# A nanobody against a helix-turn-helix protein

The target is a helix-turn-helix domain-containing protein from Streptomycetaceae, and the sequence used here may be just one domain of it. Its site combines a nonpolar helical patch with an acidic strand and a second helix near the C-terminus.

Target sequence: MPRTQQSPAQFVASGDWPDVELAEDAPPEAVVGLAFVLRLRGELAERSWSARELGRQAGVAHTTINRLLAGEVLPDVATIVRLEVALRIDLYPAGLWAELADKGE

Starting nanobody: QVQLVESGGGLVQPRGSLRLSCAASGFIFEIAIMSWYRQAPGKEREMVSTIRPGTGSTNYSDSVKGRFTISRDNAKNTVYLHMNSLKPEDTAVYYCNARFLGRNPWGQGTQVTVSS

Predicted complex (target, then binder):
Amino acid sequence: MPRTQQSPAQFVASGDWPDVELAEDAPPEAVVGLAFVLRLRGELAERSWSARELGRQAGVAHTTINRLLAGEVLPDVATIVRLEVALRIDLYPAGLWAELADKGE
Amino acid sequence: QVQLVESGGGLVQPRGSLRLSCAASGFIFEIAIMSWYRQAPGKEREMVSTIRPGTGSTNYSDSVKGRFTISRDNAKNTVYLHMNSLKPEDTAVYYCNARFLGRNPWGQGTQVTVSS
Repeated sequence: MPRTQQSPAQFVASGDWPDVELAEDAPPEAVVGLAFVLRLRGELAERSWSARELGRQAGVAHTTINRLLAGEVLPDVATIVRLEVALRIDLYPAGLWAELADKGE
Repeated sequence: QVQLVESGGGLVQPRGSLRLSCAASGFIFEIAIMSWYRQAPGKEREMVSTIRPGTGSTNYSDSVKGRFTISRDNAKNTVYLHMNSLKPEDTAVYYCNARFLGRNPWGQGTQVTVSS
């Protein structure tokens, strides 16, 4: 697979997405992607919203939302903003860089 | 620095209840598989319960199934073990465990004693 695919789900060591353990060498963006998906799934479950309902609320194609939830792609900045505005929560795991920068412990 | 700090242990009568807490810091809690283990004197440490991130899929050992409930609160970086219908054989040190990115840190343990 091309290295530019940016698919967090490619770095699963065990389990079924998104209930997974990522590989020890998963790149930082895969860790961020997993955290993003976990937050998004939690919020959709809390609201009992489908990907289609979220798509209508955020102005994002539901097929894009389904690919994000499946860990097939990473969200671009515009998509992050639209989803956060529609849901009125933080989806991007701000501060996670600190844990990722300390890798090797 | 990774820390897992258990609390809530103590002395309880048979058929009583107890809630254990594990406060986590220094790692990415929301992507971690969290578990409770226990070790009774002279016995091997054994899995009690596990909770996965995401949908929160849970697993229990047969000896506690139906009596214990694991839960997690990602906002508080805390995992809980609600123990009901306690028996003397549940007496043990209970340990919190996390698994993420190939790492597997442990807490210091909290003692649960069920008196007969």

Numbering runs sequentially along each chain and follows no antibody scheme. All structures and outcomes below are computed predictions, and none has been checked by experiment.

At the start, the binder's CDR1 loop lays Ile28 against target Leu96 and Glu99, and Ile31 against target Leu34, Ala35 and Leu38, while its Glu30 pairs with target Arg39. CDR2 meets target Asp19 and Leu38, and CDR3 reaches target Glu21 and Val31. Each variant is built on the current lead, the best design so far, and compared with it.

## CDR2 and CDR3 along the target's strand

The G54W variant is predicted to bind the target worse than the starting design. Gly54 in CDR2 only grazes target Asp19 and Leu38, and with tryptophan there the binder has no reliable pose. The large ring may not fit this turn, though without a pose the contacts cannot say. The mutation is dropped.

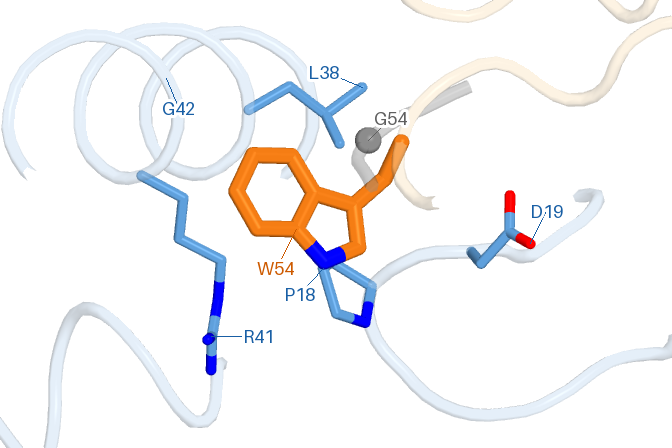
G54W near target Asp19, Leu38 and Arg41, with the old side chain in gray, the new one in orange and target residues in blue. Dashes in these pictures mark polar contacts in a single prediction; some don't hold up in repeat predictions, and the text doesn't count them.

R52Q renders the binder more potent at binding the target, by prediction. Arg52 in CDR2 packs on target Asp19 and hydrogen-bonds to its backbone, whereas glutamine keeps only the packing. Elsewhere, the backbones of binder Gly54 and Gly102 gain hydrogen bonds to target Asp19 and Glu21 respectively, and binder Leu101 reaches target Leu22. The shorter, neutral side chain plausibly lets both loops settle against the strand. This variant becomes the current lead.

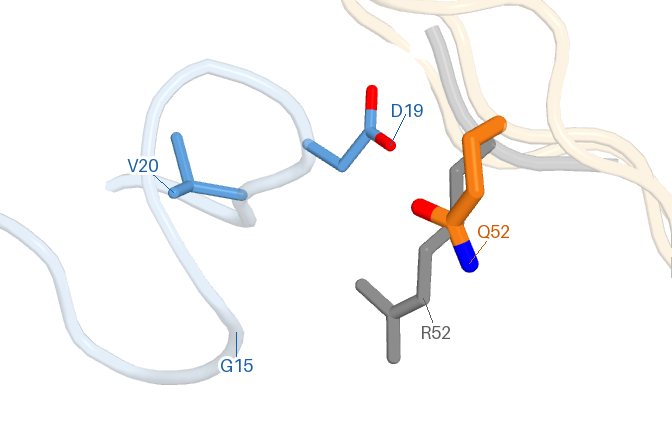
R52Q beside target Gly15, Asp19 and Val20.

G102Y is computed to be strongly unfavorable for binding. Gly102 in CDR3 bonds to target Glu21 through its backbone. Tyrosine instead hydrogen-bonds to the backbone of target Ala23 and Glu24 and packs on target Glu24 and Lys103. The pose shifts, and binder Ile28 and Ile31 lose their contacts with target Glu99 and Leu34 respectively. Accommodating the ring seems to unseat CDR1, and glycine stays.

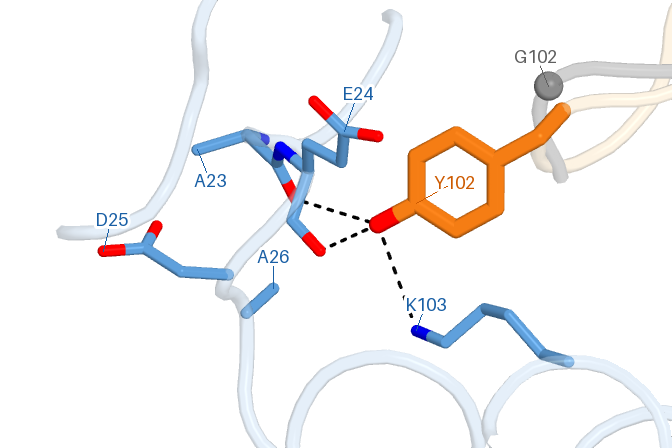
G102Y near target Ala23, Glu24 and Lys103, with the old binder laid onto the new pose.

## CDR1 and the flank of CDR2

F27P with S57K yields a binder predicted to grip the target more firmly than the current lead. In CDR1, Phe27 hardly meets target Glu99, while proline packs on both that residue and target Leu96, although binder Ile28 gives up its Leu96 packing and its backbone bond to Glu99. In CDR2, Lys57 stays as marginal to target Asp19 as serine was. Proline's compact ring may suit the helix surface, but this pair cannot apportion the credit. Both mutations carry forward.

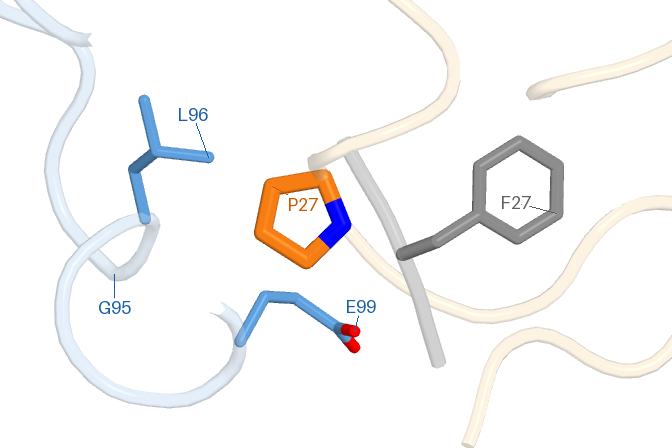
F27P beside target Gly95, Leu96 and Glu99, with the old binder laid onto the new pose.

Once G26Y and P27F are introduced, the modelled interaction with the target weakens. Tyr26 in CDR1, like glycine, only brushes target Glu99. Phe27 trades proline's packing for a backbone hydrogen bond to Glu99. Binder Ile28 gains packing on target Leu96 and Leu100, but binder Leu101 loses a backbone bond to target Glu21. Either mutation could be responsible, and neither is kept.

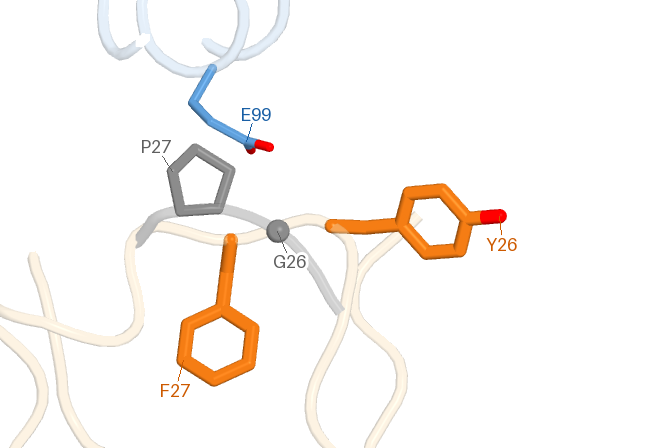
G26Y and P27F near target Glu99, with the old binder laid onto the new pose.

The G26S variant is expected to bind the target better. Serine has no more contact with target Glu99 than glycine did, so the gain looks indirect. Binder Val2, in the framework, now packs on Glu99, binder Arg103 forms a salt bridge with it, and binder Ile28 returns to target Leu96. Serine may restrain the start of CDR1 without crowding its neighbors. This variant becomes the current lead.

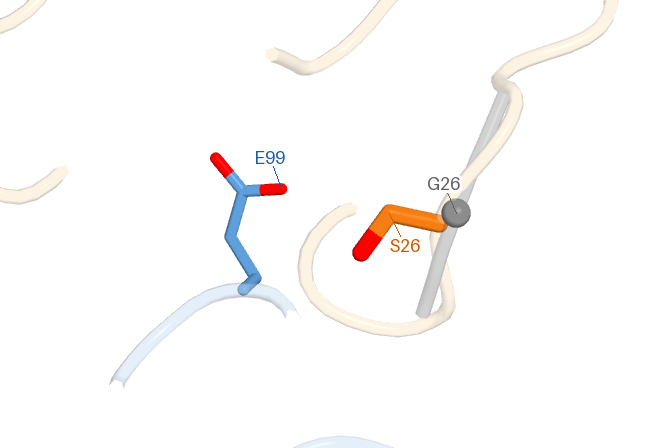
G26S near target Glu99.

G56L leaves the binder's predicted potency about where it was. Position 56 in CDR2 lies at the fringe of target Asp19 with either side chain, so leucine finds little to pack against. Binder Ile31 picks up target Leu38 without evident benefit, and the current lead stands.

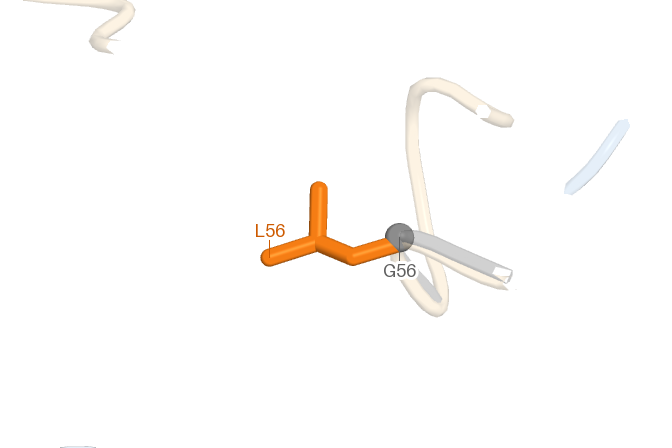
G56L, with no target residue close enough to be drawn.

P27F alone is unfavorable for binding in the prediction. Pro27 rests on target Leu96, whereas phenylalanine lies on target Gly95. Binder Ser26 gains a hydrogen bond to target Glu99, but binder Val2 and Ile28 both lose their packing on that residue, and Ile28 also leaves Leu96. This isolates a preference for proline, which probably shapes the loop so that its neighbors can pack. Proline is retained.

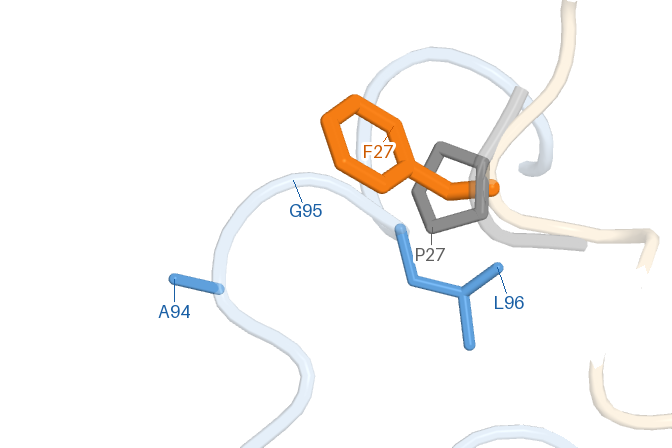
P27F beside target Ala94, Gly95 and Leu96.

## Facing the target's helices and Asp19

P53Y yields a binder expected to grip the target far less firmly than the current lead. Pro53 in CDR2 packs on target Leu38, while tyrosine finds no lasting contact. Binder Gly54 and Thr55 lose their backbone bonds to target Asp19, suggesting that proline's rigidity holds this turn in place. The mutation is set aside.

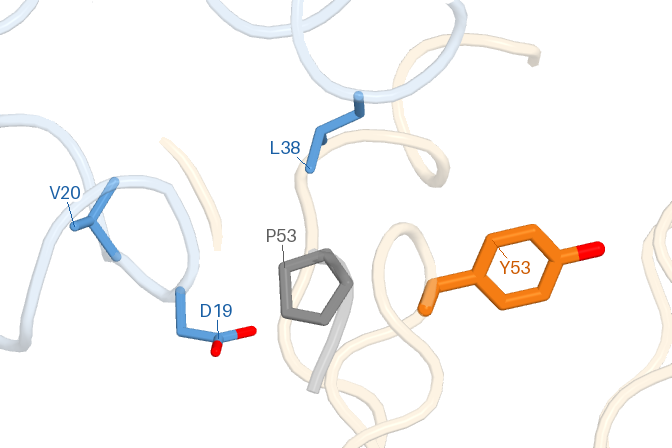
P53Y near target Asp19, Val20 and Leu38.

Once I31F is introduced, the computed interaction weakens sharply. Ile31 in CDR1 sits on target Leu34 and Ala35. Phenylalanine keeps Ala35 and reaches target Leu38, Arg39 and Pro93, but leaves Leu34. The pose shifts, and CDR2 loses the Gly54 bond to target Asp19 and the Thr55 packing on target Pro18. The ring appears too large to sit here without displacing the binder, so isoleucine stays.

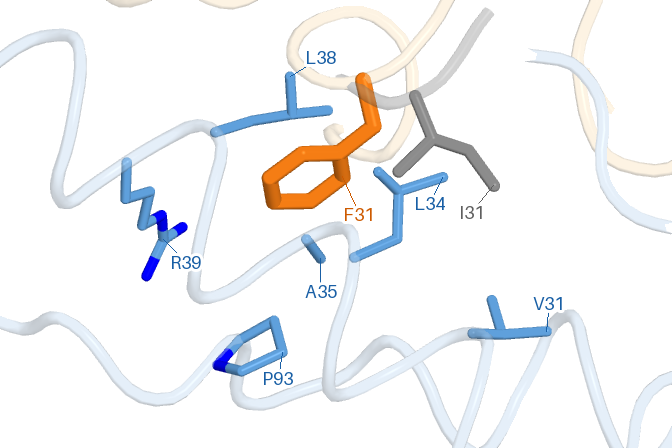
I31F among target Leu34, Ala35, Leu38, Arg39 and Pro93.

The S26R variant is predicted to bind the target far worse. Where serine only skirts target Glu99, arginine packs on it and forms salt bridges with both Glu99 and target Asp102. The charges match, yet binder Val2 leaves Glu99, binder Ile28 leaves target Leu96, and binder Gly54 loses its bond to target Asp19. The long side chain probably gains its ion pairs at the expense of the wider fit. Serine is retained.

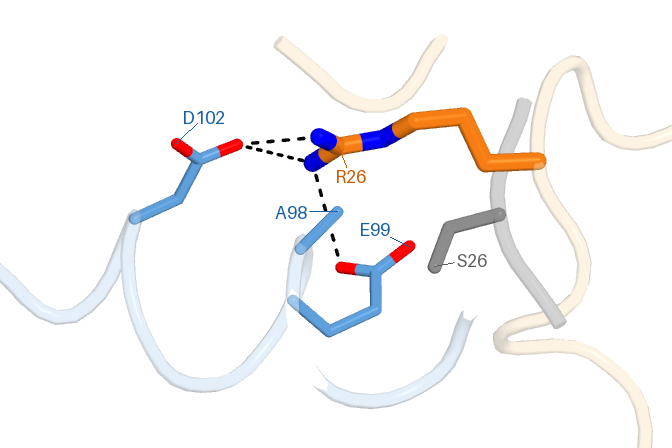
S26R beside target Ala98, Glu99 and Asp102.

T55I renders the binder much less potent in the model. Thr55 in CDR2 packs on target Pro18 and Asp19 and hydrogen-bonds to Asp19 through both backbone and side chain. Isoleucine, lacking the hydroxyl, packs on target Arg41 instead. Binder Gln52 and Gly54 also lose Asp19, and binder Leu101 loses its bond to target Glu21. The hydroxyl seems to anchor a larger network, and threonine stays.

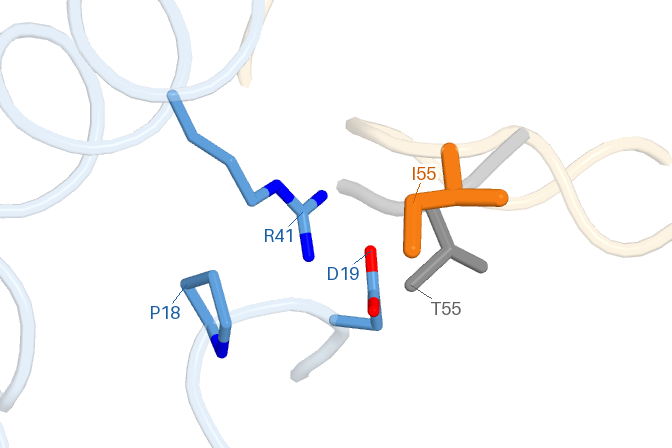
T55I near target Pro18, Asp19 and Arg41.

## The CDR3 loop and the CDR2 turn

L101M with G102D is predicted to be unfavorable for binding. Both CDR3 positions keep their backbone bonds to target Glu21, and methionine preserves leucine's packing on target Leu22 and Val31 while adding target Glu24. Aspartate also packs on Glu24, but brings a negative charge close to both glutamates. Repulsion is a plausible cause, though the two mutations are not separated. Neither carries forward.

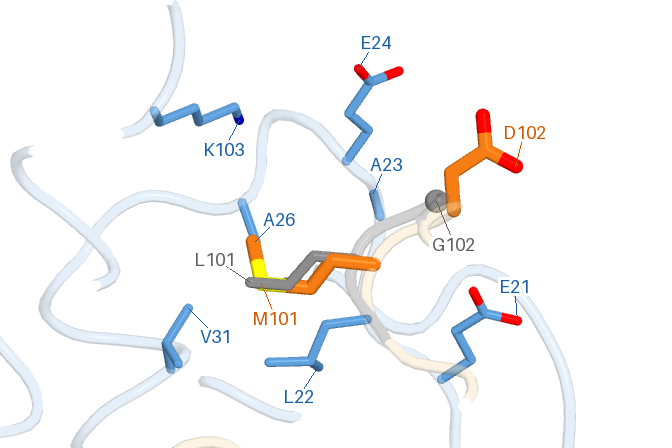
L101M and G102D near target Glu21, Leu22, Glu24 and Val31.

P53K with L101I yields a binder whose modelled grip is far looser than the current lead's. Lys53 still packs on target Leu38, as proline did. Ile101 keeps target Leu22 and Val31 and adds target Glu24 and Lys103, but both it and binder Gly102 lose their backbone bonds to target Glu21. Binder Thr55 also leaves target Pro18. Losing proline's rigidity or adding a branch next to the CDR3 backbone could each distort a loop. Both are dropped.

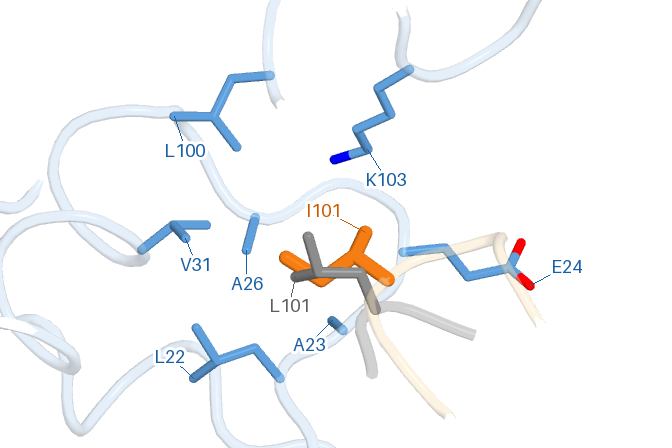
L101I among target Leu22, Glu24, Val31 and Lys103.

Once R103K is introduced, the predicted interaction persists essentially unaltered. Arg103 in CDR3 forms a salt bridge with target Glu99, whereas the binder's new lysine only grazes target Glu21, Glu99 and Lys103. The bridge therefore seems to contribute little, at least while a positive charge remains nearby. The current lead keeps arginine.

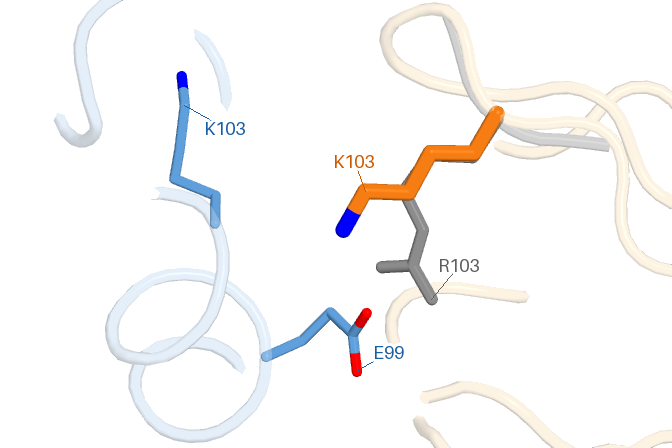
The binder's R103K mutation near target Glu99 and Lys103.

The variant carrying G54V and G102V is expected to bind the target far worse. The two glycines make backbone bonds to target Asp19 and Glu21 respectively, and with valines no dependable pose emerges. Branched side chains may be incompatible with these close approaches, but there are no new contacts to show which is at fault. Both glycines stay.

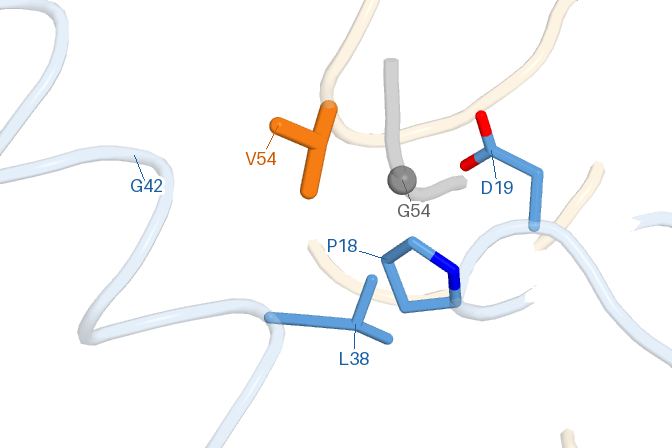
G54V near target Pro18, Asp19, Leu38 and Gly42.

F100W with G102Y renders the binder far less potent, by prediction. In CDR3, Trp100 packs on target Glu99, which phenylalanine scarcely reached. Tyr102 packs on target Glu24 and gives up glycine's bond to target Glu21. Binder Val2, Ile28 and Thr55 lose packing on target Glu99, Leu96 and Pro18 respectively. G102Y alone was already costly in an earlier lead, so tryptophan's share is unclear. Neither is kept.

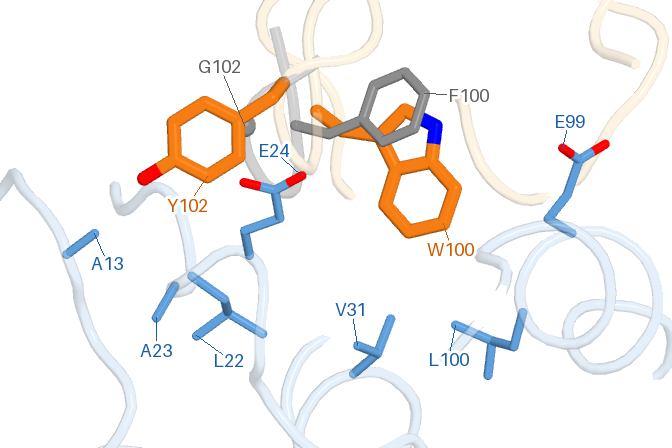
F100W and G102Y near target Leu22, Glu24, Glu99 and Leu100.

P53V is computed to be strongly unfavorable for binding. Although close to proline in size, valine loses the packing on target Leu38 and holds no other stable contact. Binder Lys57 gains a salt bridge with target Asp19, but binder Gln52 and Gly54 lose their contacts with that residue, and binder Thr55 leaves target Pro18. This points to proline's backbone constraint mattering more than its size. Proline stays.

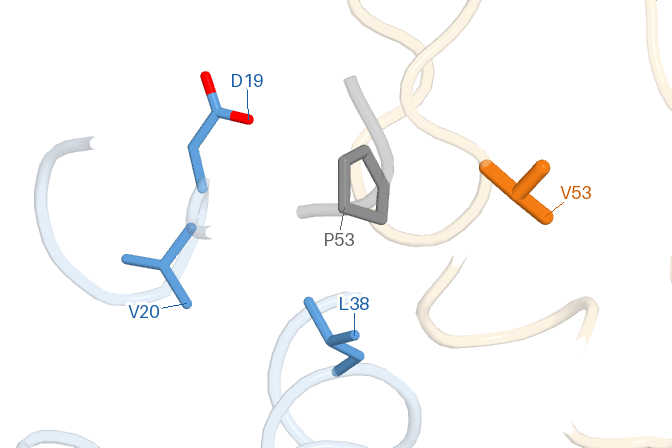
P53V near target Asp19, Val20 and Leu38.

## What this target wants

The best design overall carries G26S, F27P, R52Q and S57K. It is predicted to bind far better than the starting nanobody, with a confidently modelled interface.

Final sequence: QVQLVESGGGLVQPRGSLRLSCAASSPIFEIAIMSWYRQAPGKEREMVSTIQPGTGKTNYSDSVKGRFTISRDNAKNTVYLHMNSLKPEDTAVYYCNARFLGRNPWGQGTQVTVSS

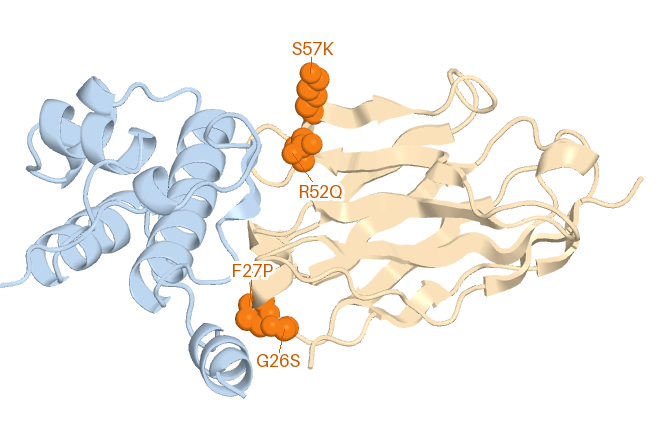
The whole final complex, with the target in pale blue, the binder in pale orange and the side chains that differ from the start as orange spheres.

Along the target's acidic strand, the predictions favor close backbone contact. Target Asp19 is held by the binder's neutral Gln52, the backbone of Gly54, and the backbone and hydroxyl of Thr55. Target Glu21 is held by the backbones of binder Leu101 and Gly102. Every variant that replaces glycine at 54 or 102 fares worse, and an acidic residue at 102 looks ill-suited to the nearby glutamates.

On the nonpolar surfaces, the predictions favor compact aliphatic side chains: binder Pro27 and Ile28 on target Leu96, Ile31 on target Leu34 and Ala35, Pro53 on target Leu38, and Leu101 on target Leu22 and Val31. The prolines probably set loop shape as well, and a small serine at 26 appears to help binder Val2 and Ile28 meet the C-terminal helix. Binder Glu30 pairs with target Arg39, though no variant tests its worth, while positions 56 and 103 tolerate the substitutions tried.

The predictions disfavor aromatic rings at binder positions 27, 31, 53, 54 and 102, arginine at 26, and isoleucine in place of Thr55. On this target, a new local contact, even a salt bridge, is not expected to pay when it costs the backbone bonds to Asp19 and Glu21 or the packing on the helices.